User: The target is nucleotide exchange factor GrpE from Desulfobulbales: MASSTYKDIIDDKVAAWQKGLKKLEEQAAKASSDKKAQRRAKLDQLRSKIDNAVIQLHSLDEQEKVDNTMETKDKILQIFNSIDEDFPRYEEQTPYML

The starting nanobody, numbered sequentially, is: QVQLAESGGGLVQAGGSLRLSCAASGRSISFFIMGWFRQAPGKERDFVAGISRSGDDTYYADSVKGRFTITRDNYKNTLYLQMDSLKPEDTAVYYCKGILLKDDGGRIYDVWGQGTLVTVSS

Co-folded model of the target and the binder:
Amino acid sequence: MASSTYKDIIDDKVAAWQKGLKKLEEQAAKASSDKKAQRRAKLDQLRSKIDNAVIQLHSLDEQEKVDNTMETKDKILQIFNSIDEDFPRYEEQTPYML
Amino acid sequence: QVQLAESGGGLVQAGGSLRLSCAASGRSISFFIMGWFRQAPGKERDFVAGISRSGDDTYYADSVKGRFTITRDNYKNTLYLQMDSLKPEDTAVYYCKGILLKDDGGRIYDVWGQGTLVTVSS
């Protein structure tokens, strides 16, 4: 992994989540009308979870900008994993190293 | 393309209350995750509170939890911070922040207001 700033790593991860969400929205548009409502509710929930994750990540970035600690890195990875598990995929998807 | 303007700051005695407003122009804040930050003299800018695009999820710094309330009114295109039980250590310039997550998986875009001063006298 090329040398990346704390903010760059967060931005890349959030961008990946937004791309995954867009793919799920496209899949939901193809569903039957009953399944569309259910899928839209799940997408709204996922979008809200992503927003909450972004708030938490920006809080960490603003408060610990100068020094990264092992505790901070662990919190970031925990937040990343909490969202990643909601996307359909391979079980070994943790592409970023801190 | 979006501008944020804070207002409502001023001088207040400890134990008092203030309500800050952050008016947005250029775009609807309904697309933005919104937050408040503050910078006390000689200190780094600190997180205060954040609110999701829907308004359903809020997050607060421990130092303000239970005293401050963040809300948004997408119709008025305005973010608010209700500050109760104010303490001298809350004295700071308060900044509004908007975070735009692009639908096409693009980079995060953020924007800051110019700040409003809150002074809490003992």
């Amino acid at each position: 992994m090329a040398s990346s700033t704390y903010k760059d790593i967060i931005d890349d991860k959030v961008a990946a989540w937004q791309k995954g969400l867009k793919k799920l929205e496209e899949q939901a548009a193809k569903a039957s009308s009953d399944k569309k409502a259910q899928r839209r509710a799940k997408l709204d929930q996922l979008r809200s979870k992503i927003d909450n994750a972004v708030i938490q990540l920006h809080s960490l970035d603003e408060q610990e900008k100068v020094d990264n600690t092992m505790e901070t890195k662990d919190k970031i990875l925990q937040i990343f994993n909490s969202i990643d598990e909601d996307f359909p995929r391979y079980e070994e998807q943790t592409p970023y190293m801190l | 393309q979006v501008q944020l303007a804070e207002s409502g700051g001023g001088l207040v005695q400890a134990g008092g209350s203030l309500r800050l407003s952050c008016a947005a122009s250029g775009r609807s804040i309904s697309f933005f995750i919104m937050g408040w930050f503050r910078q006390a003299p000689g200190k780094e800018r600190d997180f205060v509170a954040g609110i999701s695009r829907s308004g359903d999820d809020t997050y607060y710094a421990d130092s303000v939890k239970g005293r401050f309330t963040i809300t948004r009114d997408n119709y008025k295109n305005t973010l608010y911070l209700q500050m109760d039980s104010l303490k001298p250590e809350d004295t700071a310039v308060y900044y509004c922040k908007g975070i735009l997550l692009k639908d096409d998986g693009g980079r995060i875009y953020d924007v800051w207001g110019q700040g409003t001063l809150v002074t809490v006298s003992s």

Expert: All structures and outcomes here come from computation, with no affinity measured.

User: The first step is D57V in CDR2 and G105S in CDR3. D57 hydrogen-bonds to target S48, while G105 grazes target A15, Q18 and K19. What happens?

Expert: The pair is predicted to strengthen binding and becomes the incumbent. V57 rests against target N52, and binder D56 takes over the bond to S48, so the loop probably gains packing at little polar cost. S105 makes no lasting contact, and binder R107 loses its salt bridge to target D11.

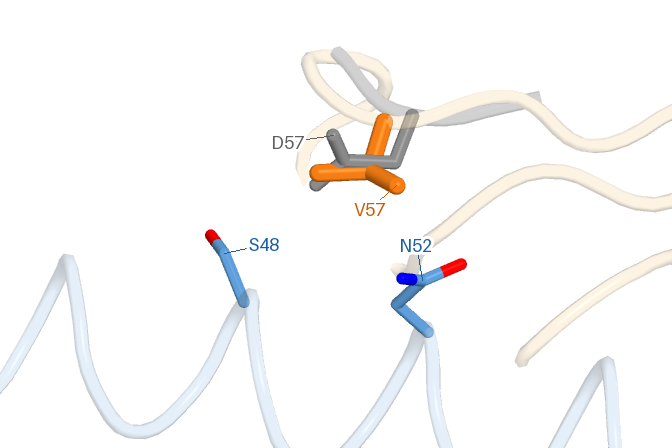
D57V near target S48 and N52, with the old side chain gray, the new one orange and target residues blue. Each close-up shows one of several predicted models, with close polar atoms joined by dashes; the discussion ignores those that don't recur across predictions.

User: What about R53T and D56E in CDR2? R53 lies against target R47 and holds target D51 through a salt bridge and a backbone hydrogen bond; D56 bonds to target S48.

Expert: The modelled interface deteriorates sharply, so the incumbent stays. No reliable pose emerges. Threonine cannot form the salt bridge, and the longer glutamate may overshoot S48.

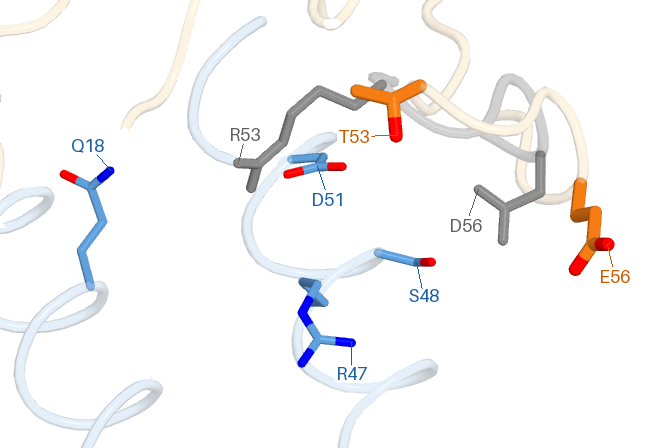
R53T and D56E near target R47, S48 and D51.

User: And G50E with I99V? G50 in CDR2 brushes target I55, and I99 in CDR3 leans on target H58.

Expert: They are expected to reduce affinity greatly and are dropped. The placement is uncertain, but glutamate may crowd a charge against nonpolar I55, while valine shortens the reach toward H58.

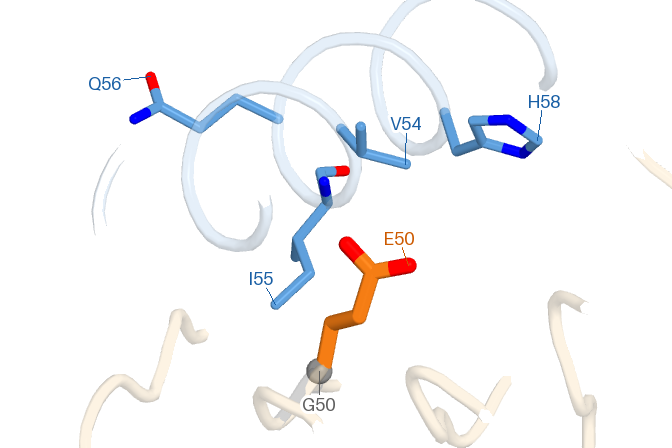
G50E overlaid on the earlier pose, near target V54, I55 and H58.

User: Next come S52N, R53K, I99L and L101N. S52 and R53 meet target D51, I99 meets target H58, and L101 in CDR3 touches target V14, Q18 and V54.

Expert: This set is computed to be highly unfavorable and is discarded. It yields no trustworthy pose. Asparagine at 101 puts a polar group where two target valines were covered, a plausible cost, though no mutation is isolated.

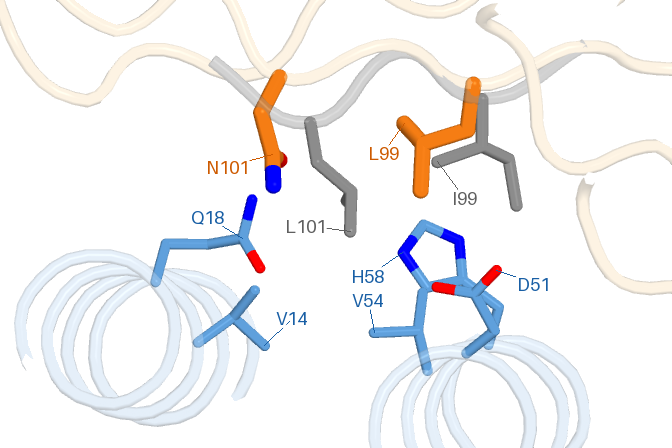
I99L and L101N overlaid on the earlier pose, near target V14, V54 and H58.

User: How do D103S and I108P fare in CDR3? D103 skims target Q18, and I108 sits against target D11 and V14.

Expert: The modelled interface improves, and both join the incumbent. P108 keeps those contacts, and S103 lightly meets target Q18 and K22. Salt bridges appear from binder R107 to target D12 and binder D110 to target K7. Proline restricts the backbone and may position these charged neighbors, although S103 could contribute.

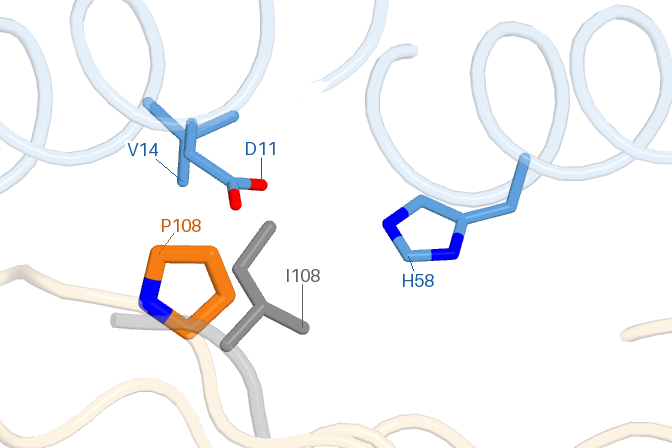
I108P near target D11 and V14.

User: What of G106V and P108R? G106 in CDR3 just reaches target A15; P108 covers target D11 and V14.

Expert: They are predicted to weaken binding and are not kept. R108 forms salt bridges with target D11 and D61 and bonds to target H58, but leaves V14 and approaches the like charge of target K7. Binder D110 loses K7, and V106 finds no partner. The new bridges apparently fail to repay these losses.

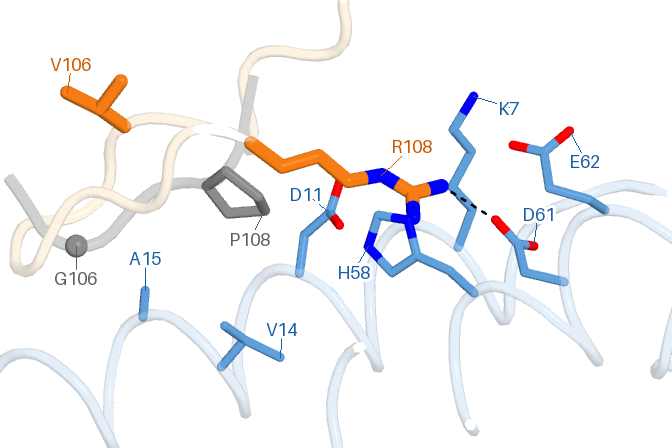
P108R and G106V near target K7, D11, A15, H58 and D61.

User: Suppose we take V57N and P108N. V57 touches target N52, and P108 touches target D11 and V14.

Expert: Expected affinity falls steeply, leaving the incumbent in place. N57 bonds to target S48 while binder D56 loses that bond. N108 only grazes D11 and V14, and binder R107 loses target D12. Trading nonpolar contacts for a duplicate hydrogen bond seems a poor exchange.

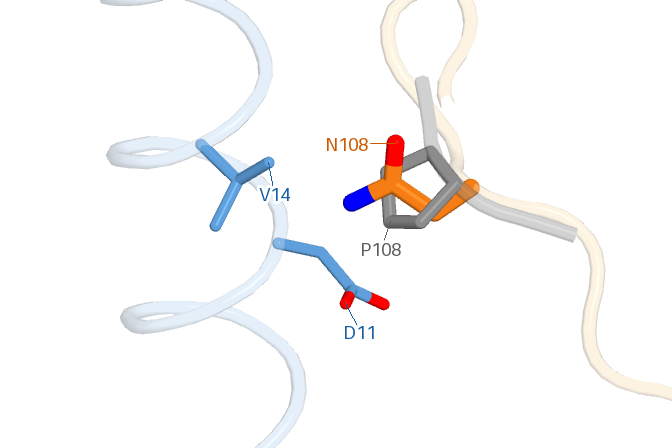
P108N near target D11 and V14.

User: What about two tyrosines, R53Y and G106Y? R53 pairs with target D51, and G106 brushes target A15.

Expert: They are predicted to weaken binding greatly and are rejected. Y106 spreads across target A15, Q18, K19 and K22, but Y53 touches D51 without the salt bridge or hydrogen bond, and binder D56 loses target S48. Extra surface probably cannot replace that polar network.

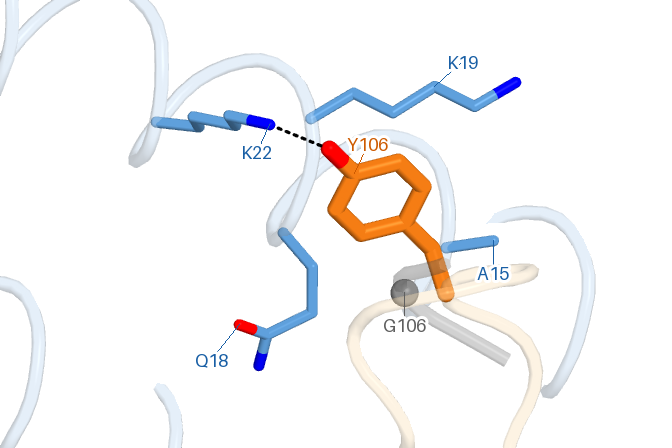
G106Y near target A15, Q18, K19 and K22.

User: Now consider I33V, G50T, S52L and G106Q. I33 in CDR1 lies against target D51, V54 and I55. S52 also meets D51, while G50 and G106 graze target I55 and A15, respectively.

Expert: The combination is computed to be very unfavorable, so the incumbent holds. No dependable pose is found. Shrinking 33 while enlarging 50 and 52 may spoil the fit along the target helix.

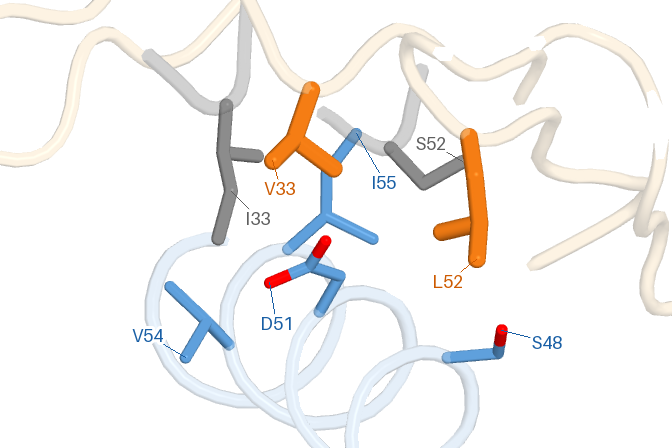
I33V and S52L near target D51, V54 and I55.

User: And S52D, I99L, L101V and G106T? S52 touches target D51, I99 target V54 and H58, L101 target Q18 and V54, and G106, faintly, target A15.

Expert: The modelled interface deteriorates badly, and none is retained. The nanobody docks differently: D52 only skims target S48, L99 meets target V54 and I55, and V101 and T106 lack stable contacts. Repulsion between D52 and target D51 may contribute.

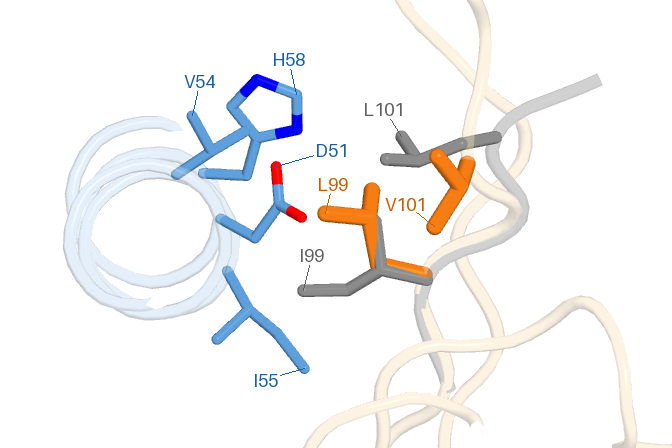
I99L and L101V near target V54, I55 and H58, with the old binder overlaid on the new pose.

User: What if R53Y comes with S103E? R53 holds target D51, and S103 lightly touches target Q18 and K22.

Expert: This is expected to reduce affinity severely and is set aside. There is no credible pose. Both R53Y variants fare poorly, which points toward the lost arginine.

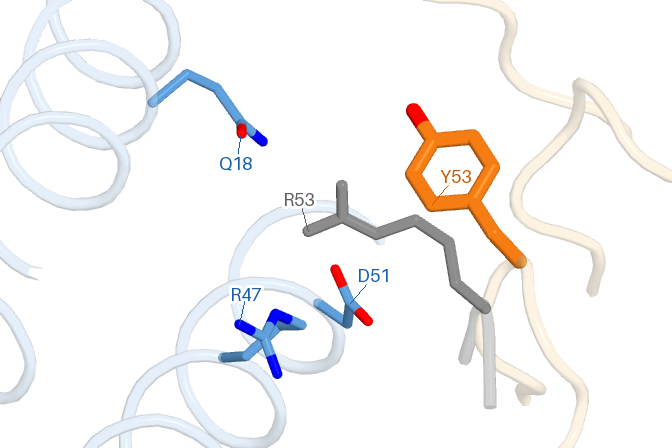
R53Y near target Q18, R47 and D51.

User: How about I33M and R53H? I33 contacts target D51, V54 and I55, and R53 contacts target R47 and D51.

Expert: Predicted binding is much weaker, so the incumbent remains. M33 keeps the same partners, but H53 engages nothing consistently. Binder D56 loses its bond to target S48, and binder I99 loses target V54. Histidine, shorter and mostly neutral, is probably a poor partner for D51.

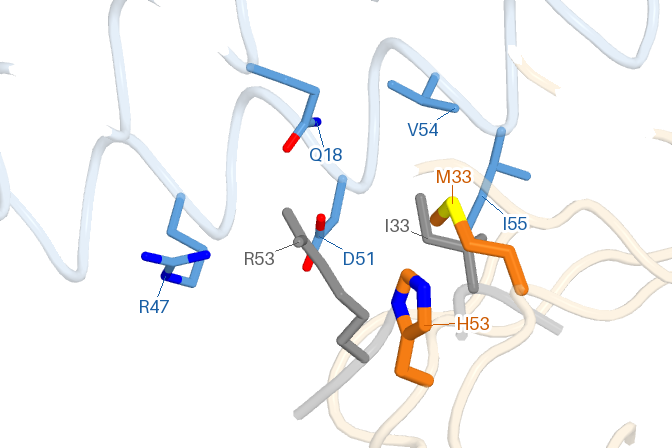
I33M and R53H near target R47, D51, V54 and I55.

User: What do I33L and L101I do? I33 meets target D51, V54 and I55; L101 meets target Q18 and V54.

Expert: They are computed to be strongly unfavorable and are dropped. L33 keeps its partners, but I101 loses V54, and binder R53 no longer nestles against D51. These mutations only swap isomers, suggesting that shape matters here beyond hydrophobicity.

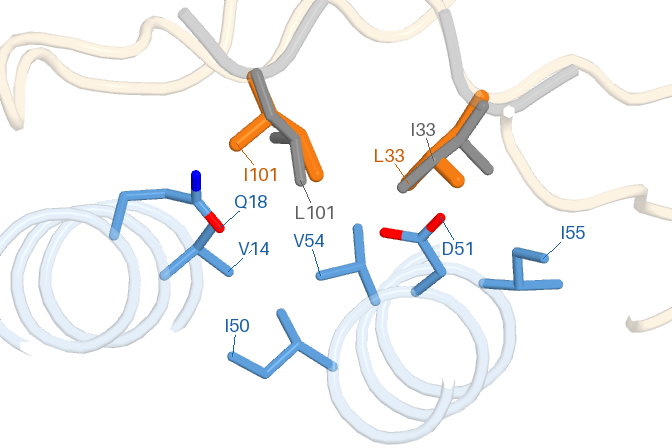
I33L and L101I near target Q18, D51, V54 and I55.

User: Next are R53A, S54R and D56N in CDR2, plus P108L. R53 pairs with target D51, S54 grazes target S48, D56 bonds to S48, and P108 covers target D11 and V14.

Expert: The modelled interface deteriorates drastically, and the incumbent stands. No convincing pose forms, so the cause is unclear, but an arginine at 54 apparently cannot rescue this combination.

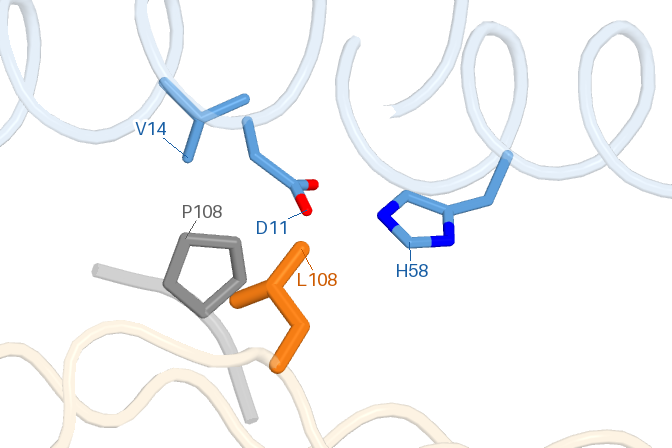
P108L near target D11, V14 and H58.

User: And G50L with R107N? G50 brushes target I55, and R107 in CDR3 forms a salt bridge with target D12.

Expert: They are expected to reduce affinity greatly and are not adopted. N107 merely skims target D11. L50 reaches I55, but binder F47, Y59 and I99 lose target I55, Q56 and V54, respectively. Leucine may wedge the surfaces apart while asparagine removes a charge pair.

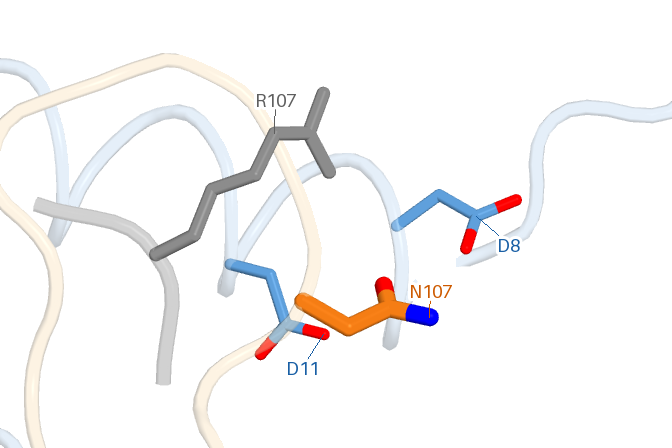
R107N near target D8 and D11, with the old binder overlaid on the new pose.

User: What about V57N, K102R, S103D and P108A? V57 touches target N52, and P108 target D11 and V14. K102 in CDR3 grazes target Q18, as does S103, which also skims target K22.

Expert: The set is predicted to weaken binding and is left behind. N57 bonds to target S48, R102 still grazes Q18, D103 rests against K22, and A108 loses contact. Reduced packing at 57 and 108 is a likely cost.

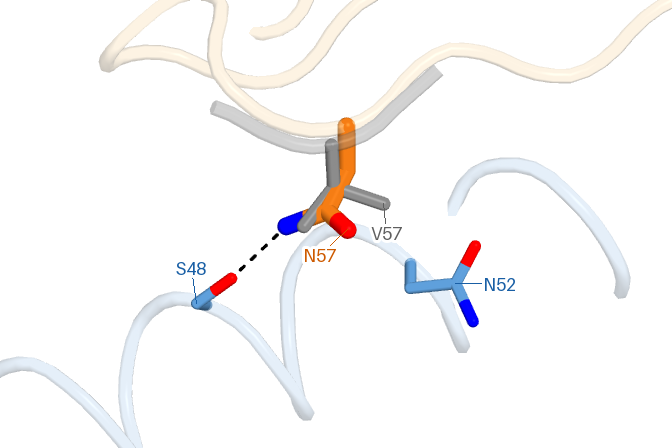
V57N near target S48 and N52.

User: Consider F32Y in CDR1 with S105G, G106S and Y109E in CDR3. G106 brushes target A15; the others have no lasting target contact.

Expert: These are expected to enhance affinity, giving a new incumbent. Y32 and E109 make no stable contact, G105 grazes target A15 and K19, and S106 grazes A15. Elsewhere, binder framework R45 forms a salt bridge with target E62, and binder R53 and S103 hydrogen-bond to target Q18. The benefit looks indirect, perhaps through loop shape, and no single mutation can be credited.

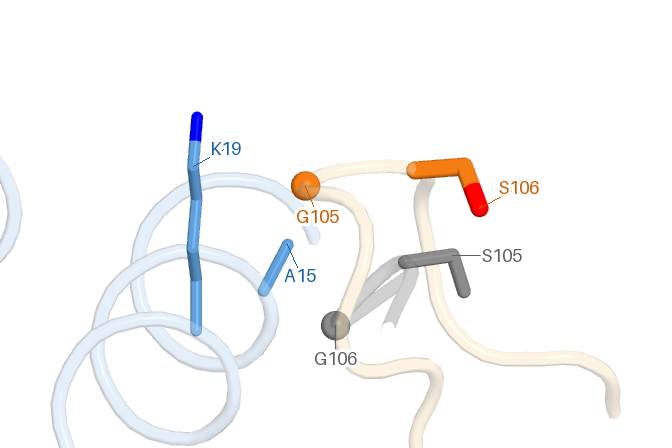
G106S and S105G near target A15 and K19, with the old binder overlaid on the new pose.

User: What of S52L, I99N, S103D and D110S? S52 meets target D51, and I99 target V54 and H58. S103 bonds to target Q18 and touches target K22, while D110 in CDR3 pairs with target K7.

Expert: They are computed to be highly unfavorable, so the incumbent is unchanged. L52 touches target S48 and D51, N99 bonds to H58, and D103 forms a salt bridge with K22. However, the K7 bridge, both Q18 bonds, packing at 99 and binder D56's bond to S48 vanish, probably outweighing the gains.

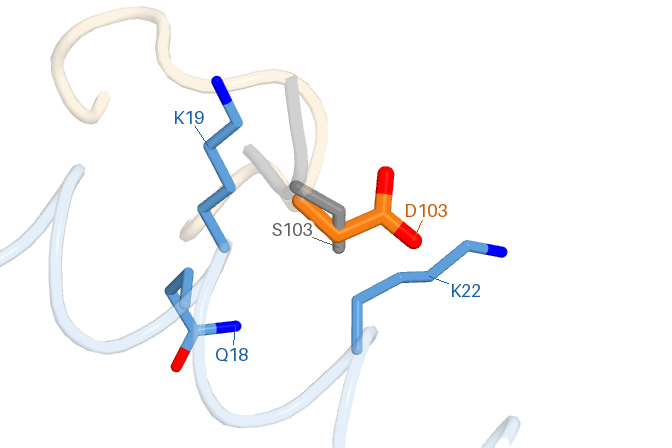
S103D near target Q18, K19 and K22.

User: And S52Y with G105F? S52 sits against target D51, and G105 skims target A15 and K19.

Expert: The modelled interface deteriorates sharply, and both are discarded. Y52 touches target S48, D51, N52 and I55, bonding to N52, while F105 covers target Q18, K19 and K22. Yet binder R45, R53 and D56 lose their polar links to target E62, Q18 and S48, respectively. The rings may prop the surfaces out of alignment.

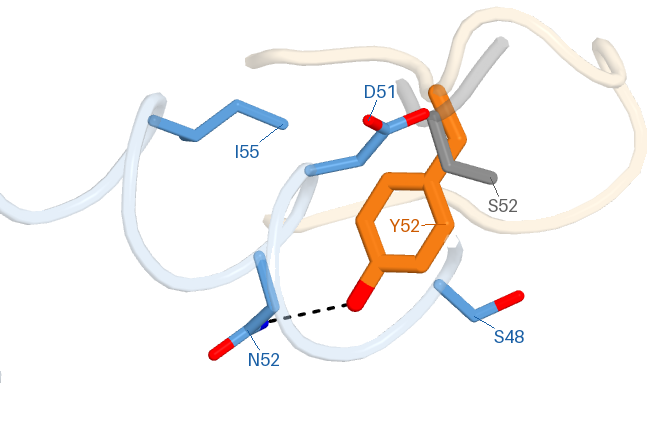
S52Y near target S48, D51, N52 and I55.

User: Which design is best overall?

Expert: The incumbent carrying F32Y, D57V, D103S, G106S, I108P and Y109E has a confidently modelled interface and is predicted to bind far better than the start: QVQLAESGGGLVQAGGSLRLSCAASGRSISFYIMGWFRQAPGKERDFVAGISRSGDVTYYADSVKGRFTITRDNYKNTLYLQMDSLKPEDTAVYYCKGILLKSDGSRPEDVWGQGTLVTVSS

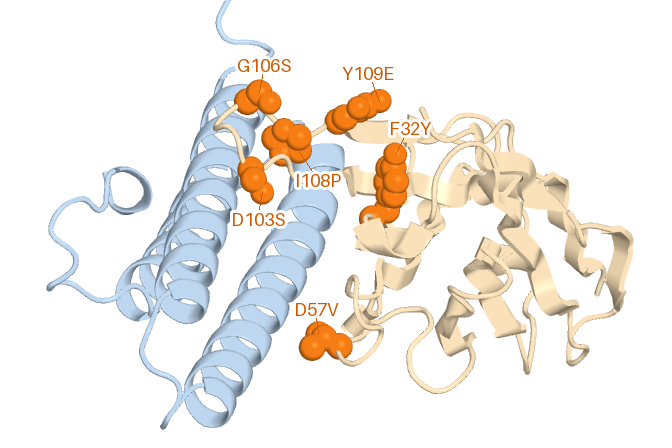
The final complex, with the target pale blue, the binder pale orange and side chains differing from the start as orange spheres.

User: What does this target want from a binder?

Expert: The predictions favor a closely fitted nonpolar center ringed by polar contacts, though mutations always come in groups, so individual roles are inferred. Binder I33, F47, I99 and L101 cover target V54, I55, H58 and V14, with V57 against target N52 and P108 against target D11 and V14.

Around them, binder R53 pairs with target D51, and every variant replacing it fares much worse, even with lysine. Binder R107 suits acidic target D8 and D12, D110 suits target K7, and R45 suits target E62. Hydrogen bonds run from binder D56 to target S48, K97 to target H58, and S103 to target Q18.

The predictions favor keeping binder G50 and S52 small. They disfavor polar or reshaped side chains at 99 and 101, reshaping 33, and bulk that adds contacts while displacing this network.